The target is an AlpA family phage regulatory protein from Pseudomonadota.

Target sequence: MTEHELRAQLLERYGPVLGGGELRKVLGFSTAGAFRQATLRGTVPVPTFTVPNRRGRFALTQEVARWLYERRRTAIVPA

Starting antibody Fv (heavy chain H: and light chain L:, each numbered sequentially; target residues take no prefix): VH: QVQLQQSGAELVRPGTSVKVSCKASGYISPVDFIEWIKQRPGQGLEWIGVINMPLSLTNYNEKFRVKATLTADKSSSTAYMQLSSLTSDDSAVYFCARTEFQYWGQGTLVTVSA VL: DIVMTQAAPSVPVTPGESVSISCRSSKSLLDSYGDNDLFWFLQRPGQSPQVLIYRATNRLSGVPDRFSGSGSGTAFTLRISRVEAEDVGVYYCMQTLETPFTFGSGTRLEIK

Modelled complex:
């Protein structure tokens, strides 16, 4: 799957903004606690932001798609 | 250690369907893509398509878009490929591969016999 | 679709000698990261394919250093120095720049 195709499919499924449990799951955090700790430490692997009158943190779907594709590219080296 | 285990050989009749499984061992990450590859006897290799295991995102070679359906069950860490409306041209070994083609299943022979 | 051409269907070699296998693509395989999206595989008789080289020039961990990849753009070469009996099989190139991913027709390495 190319980066363009991955981005298009994520945009179709989630729209331009990902948040909450969906963002956590797509980024691979197994628990809400793990995601909260990463947020507090600034170790979430994509830029996140808050939205007025909405709980939790959000990310642009295109940033998530880029991160997933880059992680896929770097996975080939570990043996 | 085996990373991908495929289901056994299939002998099937024309016009039927078959479902091949590919069980992944170990951790399923957000970047876990399972590729499917066809090899006809004495022939080269053809890429069928790909599925992302955690999210079930798919992309198909257009040649196989009607023939093949890719699915995944993340609770069992198993990817599936269903081949429909089987003909003799579908007789081949089918491979699954993981982690940018680094790990391959052992292959599943499908024989379509009248 | 990107066409991958391996002009030689087979290459004979004497054990201990070196051999080169060529692969050409109908389009440059250079991606936006500056890498050439080309794999080299070996398929030994009765086995699944295995990766030797990724991104045209990088050896996968565990692959002997007598295997090396070179080339860029549309022309690529796999070199095998000091060929051993275990190197017998079919060598495929494959591009992953664009879907559908496409393979060359293969080059069979044969011991004389």
């Amino acid at each position: 799957m190319t980066e363009h195709e991955l981005r298009a499919q994520l945009l179709e499924r989630y729209g331009p903004v990902l948040g909450g449990g969906e963002l956590r799951k797509v980024l691979g955090f197994s628990t809400a606690g793990a995601f909260r700790q990463a947020t507090l430490r600034g170790t979430v692997p994509v830029p996140t932001f808050t939205v007025p009158n909405r709980r939790g943190r959000f990310a642009l779907t295109q940033e998530v798609a880029r991160w997933l594709y880059e992680r896929r590219r770097t996975a080939i080296v570990p043996a | 250690q085996v990373q991908l285990q495929q289901s056994g050989a299939e002998l099937v009749r024309p016009g039927t369907s078959v479902k091949v499984s590919c069980k992944a061992s170990g951790y399923i990450s957000p970047v876990d893509f399972i590729e499917w590859i066809k090899q006809r006897p004495g022939q080269g290799l053809e890429w069928i398509g790909v599925i992302n295991m955690p999210l079930s995102l798919t992309n198909y070679n257009e040649k196989f878009r009607v023939k093949a359906t890719l699915t995944a069950d993340k609770s069992s860490s198993t990817a599936y490929m269903q081949l429909s409306s089987l003909t003799s041209d579908d007789s081949a070994v089918y491979f699954c591969a993981r982690t940018e083609f680094q790990y391959w299943g052992q292959g599943t022979l499908v024989t379509v016999s009248a | 679709d990107i066409v991958m051409t391996q002009a030689a269907p087979s290459v004979p070699v004497t054990p201990g000698e070196s051999v080169s296998i060529s692969c050409r693509s109908s389009k440059s395989l250079l991606d936006s990261y500056g890498d050439n999206d080309l794999f080299w595989f070996l398929q030994r008789p009765g086995q699944s394919p295995q990766v030797l080289i990724y991104r045209a020039t990088n050896r996968l961990s565990g692959v002997p250093d007598r295997f090396s990849g070179s080339g860029s753009g549309t022309a690529f070469t796999l070199r095998i120095s000091r060929v051993e009996a275990e190197d017998v099989g079919v060598y495929y190139c494959m591009q992953t720049l664009e879907t559908p991913f496409t393979f060359g027709s293969g080059t069979r390495l044969e011991i004389k």

All structures and outcomes here are computed predictions, and none has been tested by experiment.

## Trial 1: CDR-L3

With L:F101W, the binder is predicted to hold the target more firmly. The phenylalanine only grazes M1 and R72, whereas tryptophan packs against M1 and T2. The larger ring probably reaches further across the target's N-terminus. This variant becomes the working design.

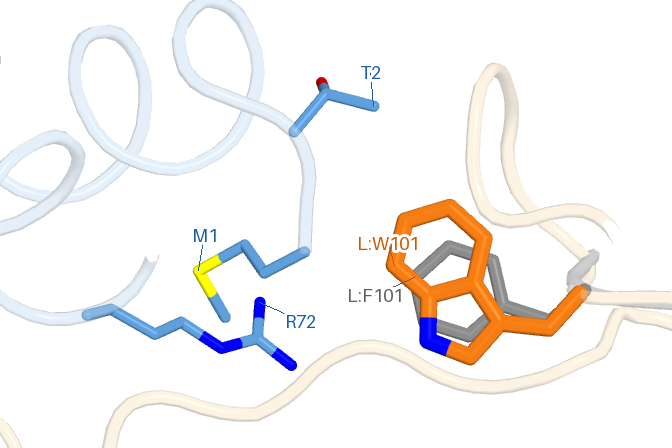
L:F101W beside M1, T2 and R72, with the old side chain in gray, the new one in orange and target residues in blue. Each close-up shows one of several predicted models, with close polar atoms joined by dashes; the discussion ignores those that don't recur across predictions.

## Trial 2: CDR-H1 and CDR-H3

Due to H:P30I and H:Q102K, the modeled interaction is reinforced. The proline touches only G28, while isoleucine adds V26, W67 and L68, a hydrophobic patch suited to a branched aliphatic side chain. H:K102 replaces glancing contacts along A75, I76 and V77 with packing on I76, which L:L60 now also meets. Neither mutation is tested alone, and both enter the working design.

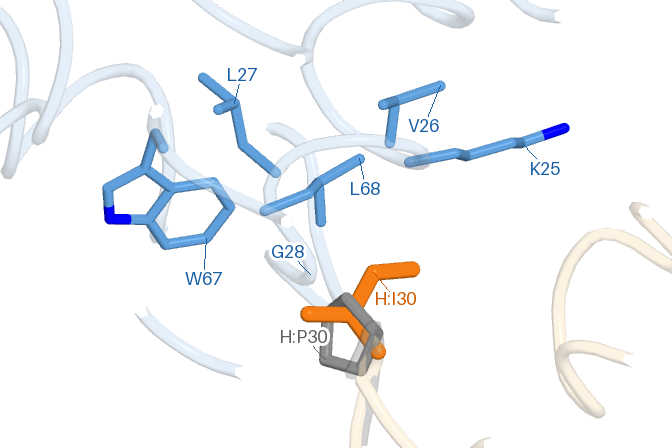
H:P30I with target residues including V26, G28, W67 and L68.

## Trial 3: Light framework and CDR-L3

Modeling suggests that, upon L:Y54R and L:L97E, the binder loses much of its affinity. In the working design, L:Y54 lies against I76 and V77, and L:L97 brushes T2. The variant cannot be placed reliably, so its contacts are unknown. Arginine may suit the two aliphatic residues poorly, although the glutamate could also contribute. Neither is kept.

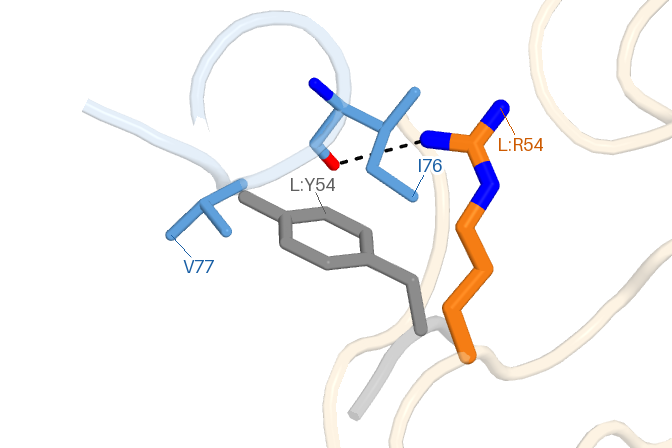
L:Y54R with target I76 and V77.

## Trial 4: CDR-L1 and CDR-L2

The prediction for L:Y33F with L:R55E is strongly affinity-reducing. L:Y33 hydrogen-bonds to E3 and rests against Y69, E70 and R73, while L:R55 bonds to the R73 backbone despite their like charges. No dependable complex emerges for the variant. Losing both hydrogen-bond donors may outweigh any relief of repulsion, and the working design stands.

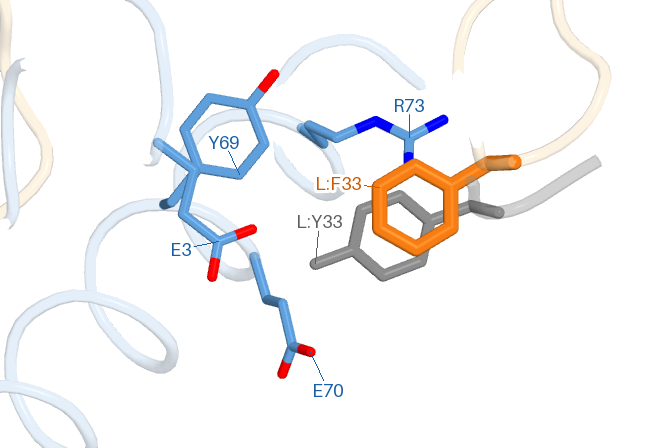
L:Y33F with target E3, Y69, E70 and R73.

## Trial 5: CDR-H1

H:F33N is flagged by the prediction as probably looser than the working design. Phenylalanine packs against both M1 and R72, but asparagine scarcely reaches R72. Elsewhere, H:L57 gains contact with R13 and H:I30 loses W67. The shorter side chain seems unable to span M1 and R72, and it is not retained.

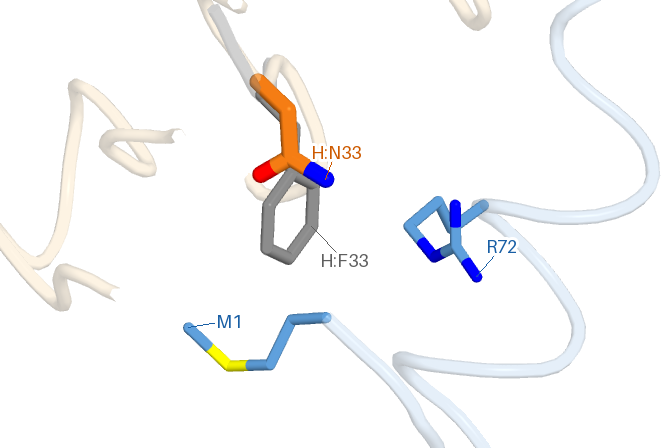
H:F33N with target M1 and R72.

## Trial 6: CDR-H3

With H:E100D, the binder is expected to hold the target far less firmly. The glutamate forms a salt bridge with R72 and packs against both R72 and I76, whereas the variant has no well-defined binding mode. Aspartate keeps the charge but is one methylene shorter, suggesting that reach matters here. The glutamate stays.

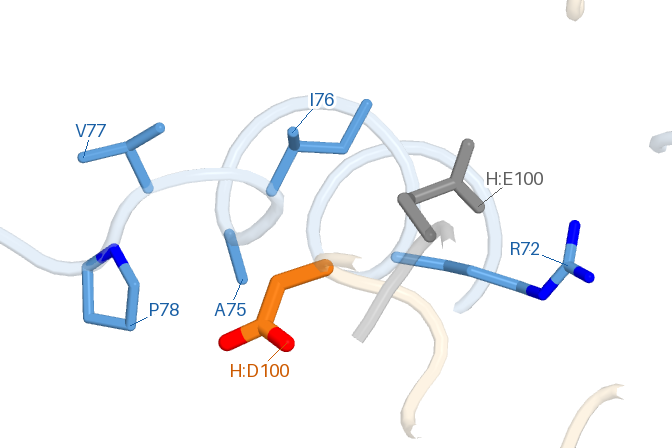
H:E100D with target R72 and the segment from A75 to P78.

## Trial 7: CDR-H2 and CDR-L1

Due to H:L57F and L:Y33I, the predicted interaction is severely undermined. H:L57 ordinarily sits against L10, and L:Y33 engages E3, Y69, E70 and R73. The variant's placement is uncertain. Isoleucine lacks the tyrosine's ring and hydroxyl, and phenylalanine may crowd L10, but these possible costs cannot be separated. Both mutations are dropped.

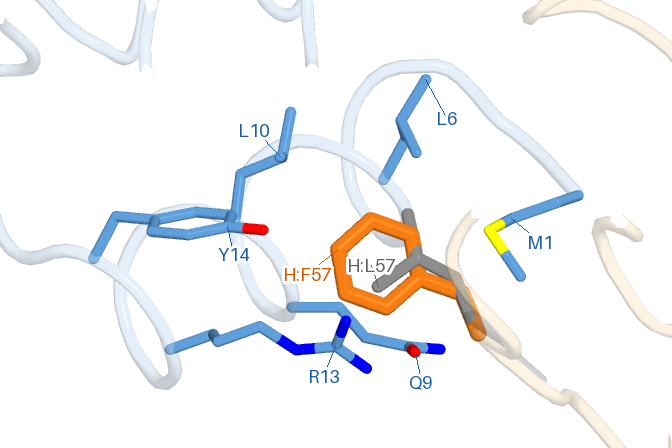
H:L57F with target residues including L6, Q9, L10 and R13.

## Trial 8: CDR-H1 and CDR-H3

Modeling suggests that, upon H:F33L and H:E100Q, the binder loses affinity. Leucine keeps contact with R72 but gives up M1. Glutamine still meets I76 and exchanges the R72 salt bridge for a hydrogen bond to that residue's backbone. The decline is milder than with H:E100D, hinting that length matters more than charge at H:100. The working design is unchanged.

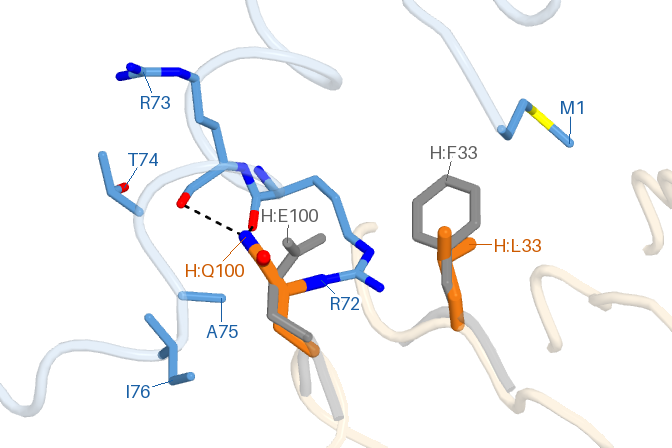
H:E100Q and H:F33L with target residues including M1, R72 and I76.

## Trial 9: CDR-H3 and CDR-L3

The combination of H:K102E, L:L97R and L:W101Y is predicted to be affinity-reducing. H:102 still packs against I76, and L:97 still only skims T2. The clearest change is at L:101, where packing on M1 and T2 gives way to a hydrogen bond with the M1 backbone. That may be a poor exchange, though the charge changes could also matter. None is carried forward.

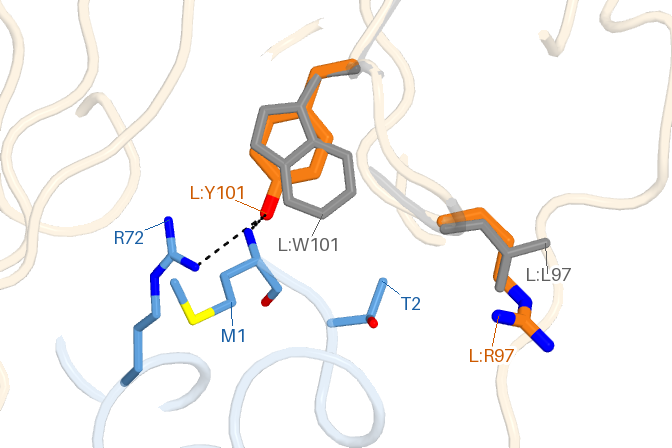
L:W101Y and L:L97R with target M1, T2 and R72.

## Trial 10: CDR-H1, CDR-L1 and CDR-L2

H:E35R, L:D35G and L:L60A are together flagged in modeling as probably much looser than the working design. H:E35 pairs with R72, L:D35 pairs with R73, and L:L60 leans on I76. The variant yields no trustworthy geometry. It plausibly suffers from removing both salt bridges, setting a positive charge near R72 and shrinking a hydrophobic contact. All are discarded.

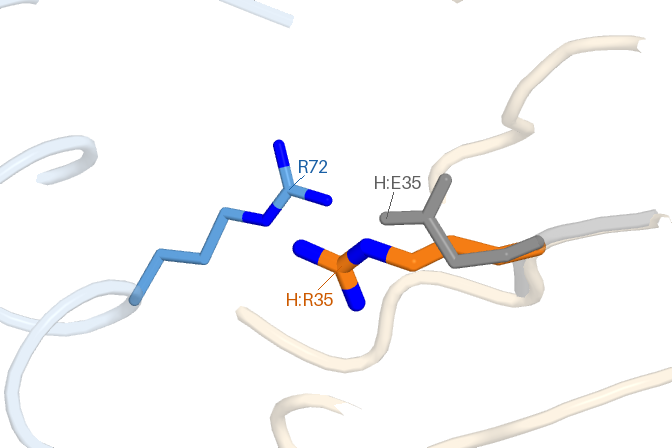
H:E35R with target R72, the variant overlaid on the earlier design's pose.

## Trial 11: CDR-H1 and CDR-L1

With H:F33K, L:D31N and L:F39G, the binder is predicted to hold the target much less firmly. Beforehand, H:F33 contacts M1 and R72, L:D31 forms a salt bridge with R73, and L:F39 lightly touches I76. The new contacts cannot be assigned. Lysine may repel R72, asparagine removes a countercharge for R73, and glycine may loosen the binder's own packing. The working design stands.

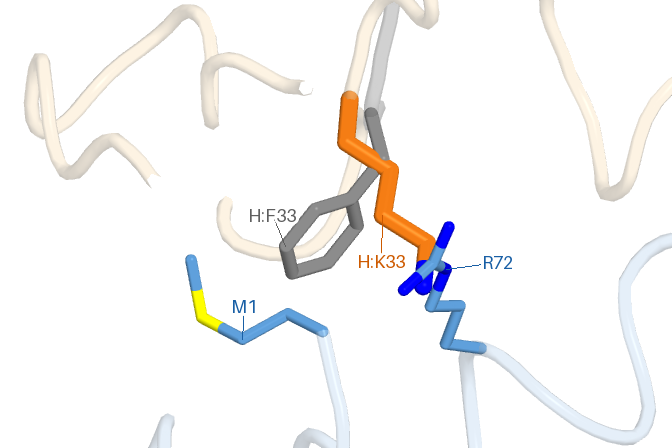
H:F33K with target M1 and R72, the variant overlaid on the earlier design's pose.

## Trial 12: CDR-H1 and CDR-H2

Due to H:F33W and H:L57Q, the computed interaction is greatly undermined. H:F33 packs against M1 and R72, and H:L57 against L10, but no convincing arrangement is found after mutation. Tryptophan may be too bulky for its site, or polar glutamine a poor partner for L10. Neither is adopted.

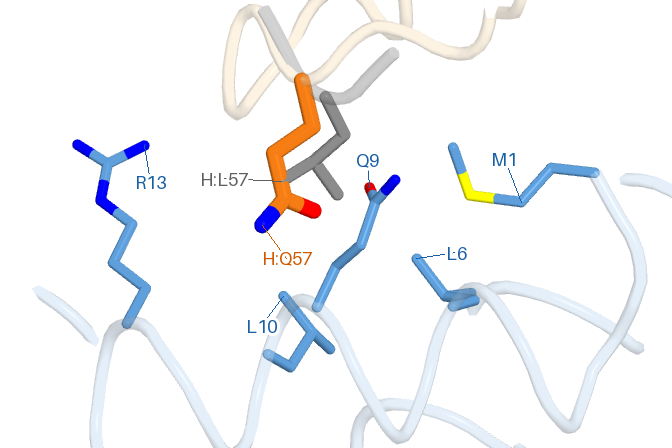
H:L57Q with target M1, L6, Q9, L10 and R13.

## Trial 13: CDR-L1

Modeling suggests that, upon L:D35N and L:D37Y, the binder's affinity falls sharply. Both aspartates form salt bridges with R73 in the working design, while the variant's position on the target is unresolved. Removing two negative charges around this arginine is a likely cause, perhaps compounded by the tyrosine's bulk. The aspartates remain.

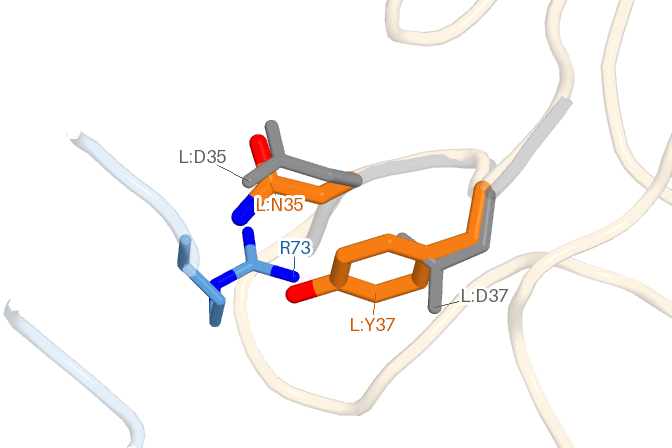
L:D37Y and L:D35N with target R73, the variant overlaid on the earlier design's pose.

## Trial 14: CDR-H1, CDR-H2 and CDR-L2

The prediction for H:F33E, H:P54H and L:L60I is affinity-enhancing. Glutamate keeps both partners of the phenylalanine: it hydrogen-bonds to the M1 backbone and packs against R72, with which it adds a salt bridge. H:H54 bonds to the K25 backbone, where proline made no lasting contact, and L:I60 preserves packing on I76. Elsewhere, H:I30 trades V26 for L27, H:L57 meets Q9, and L:R55 packs against R73. The credit cannot be divided, and all three mutations join the working design.

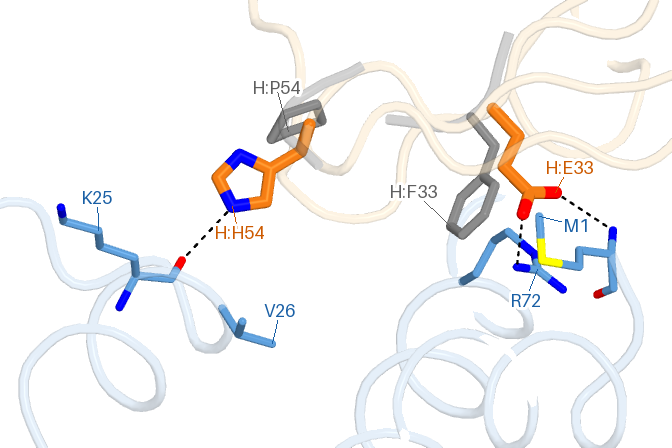
H:F33E and H:P54H with target M1, K25, V26 and R72.

## Trial 15: CDR-H1 and CDR-H2

H:E33F with H:N52F is flagged by the prediction as probably tighter than the working design. The restored H:F33 packs against M1 and R72 in place of the glutamate's polar bonds, and H:E35 regains its salt bridge with R72. H:F52 reaches L6 and L68, whereas asparagine had no consistent partner. H:H54 adds a bond to the V26 backbone and H:L55 packs against V26, while H:I30 loses L27 and L68. Covering two leucines with an aromatic ring plausibly helps, but its effect is not isolated from the reversion. Both changes are kept.

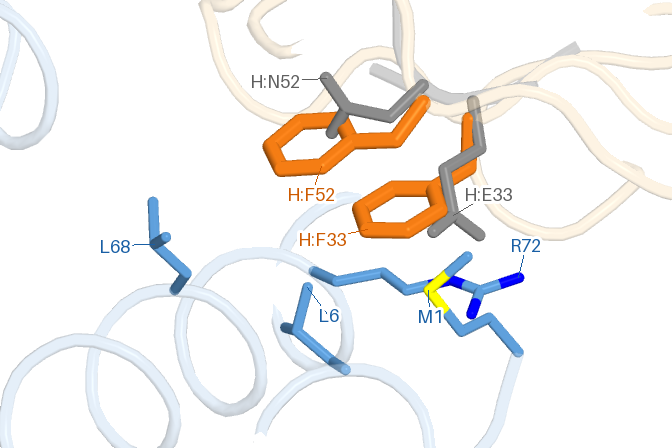
H:E33F and H:N52F with target M1, L6, L68 and R72.

## Trial 16: CDR-H1, CDR-H2 and light framework

With H:F33L, H:F52P and L:Y54K, the binder is expected to hold the target far less firmly. The mutations remove aromatic rings that meet M1 and R72, L6 and L68, and I76, respectively. The resulting complex is too uncertain to interpret. Lost packing is a reasonable explanation, and proline may also distort CDR-H2. None is retained.

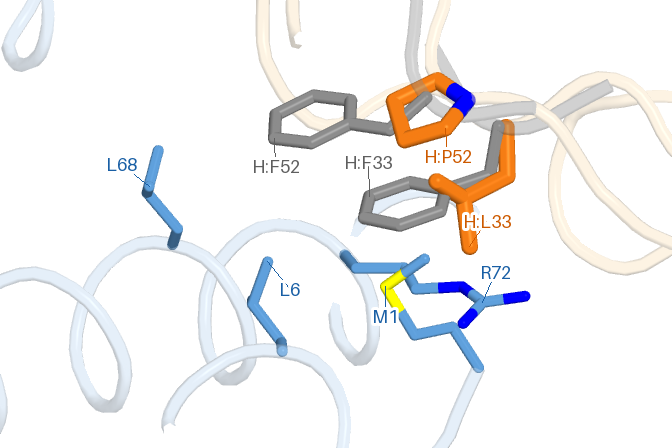
H:F33L and H:F52P with target M1, L6, L68 and R72, the variant overlaid on the earlier design's pose.

## Final design and target preferences

The best design comes from trial 15 and carries H:P30I, H:N52F, H:P54H, H:Q102K, L:L60I and L:F101W. Its interface is modeled with confidence and is predicted to be far better than the starting one.

Final sequence: VH: QVQLQQSGAELVRPGTSVKVSCKASGYISIVDFIEWIKQRPGQGLEWIGVIFMHLSLTNYNEKFRVKATLTADKSSSTAYMQLSSLTSDDSAVYFCARTEFKYWGQGTLVTVSA VL: DIVMTQAAPSVPVTPGESVSISCRSSKSLLDSYGDNDLFWFLQRPGQSPQVLIYRATNRISGVPDRFSGSGSGTAFTLRISRVEAEDVGVYYCMQTLETPWTFGSGTRLEIK

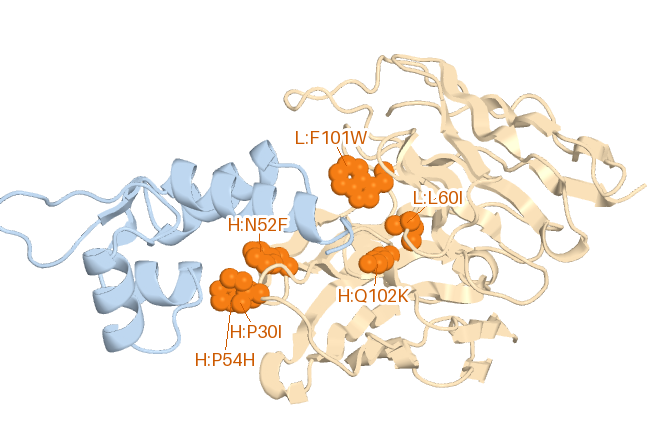
The final complex, with the target in pale blue, the binder in pale orange and side chains that differ from the start as orange spheres.

The predictions favor acidic side chains around the target's R72 and R73. H:E35 and H:E100 pair with R72, with the full length of glutamate preferred at H:100. L:D31 and L:D35 pair with R73, supported by a hydrogen bond from L:R55 to its backbone and by the ring of L:Y33, which also bonds to E3. H:33 appears to need a side chain that engages both M1 and R72, as phenylalanine does and as glutamate does in one combination.

Around these charges, the favored designs supply hydrophobic packing: L:W101 on M1 and T2, H:F52 on L6 and L68, H:I30 on W67, H:V31 on L68, and L:F39, L:Y54 and L:I60 on I76. H:H54 adds hydrogen bonds to the backbone of K25 and V26.

The clearest changes to avoid are the shorter asparagine at H:33 and aspartate at H:100, each tested alone. On the less direct evidence of combined mutations, the predictions also disfavor neutralizing the acids around R73, placing positive charge beside R72, and replacing L:Y33 or L:Y54.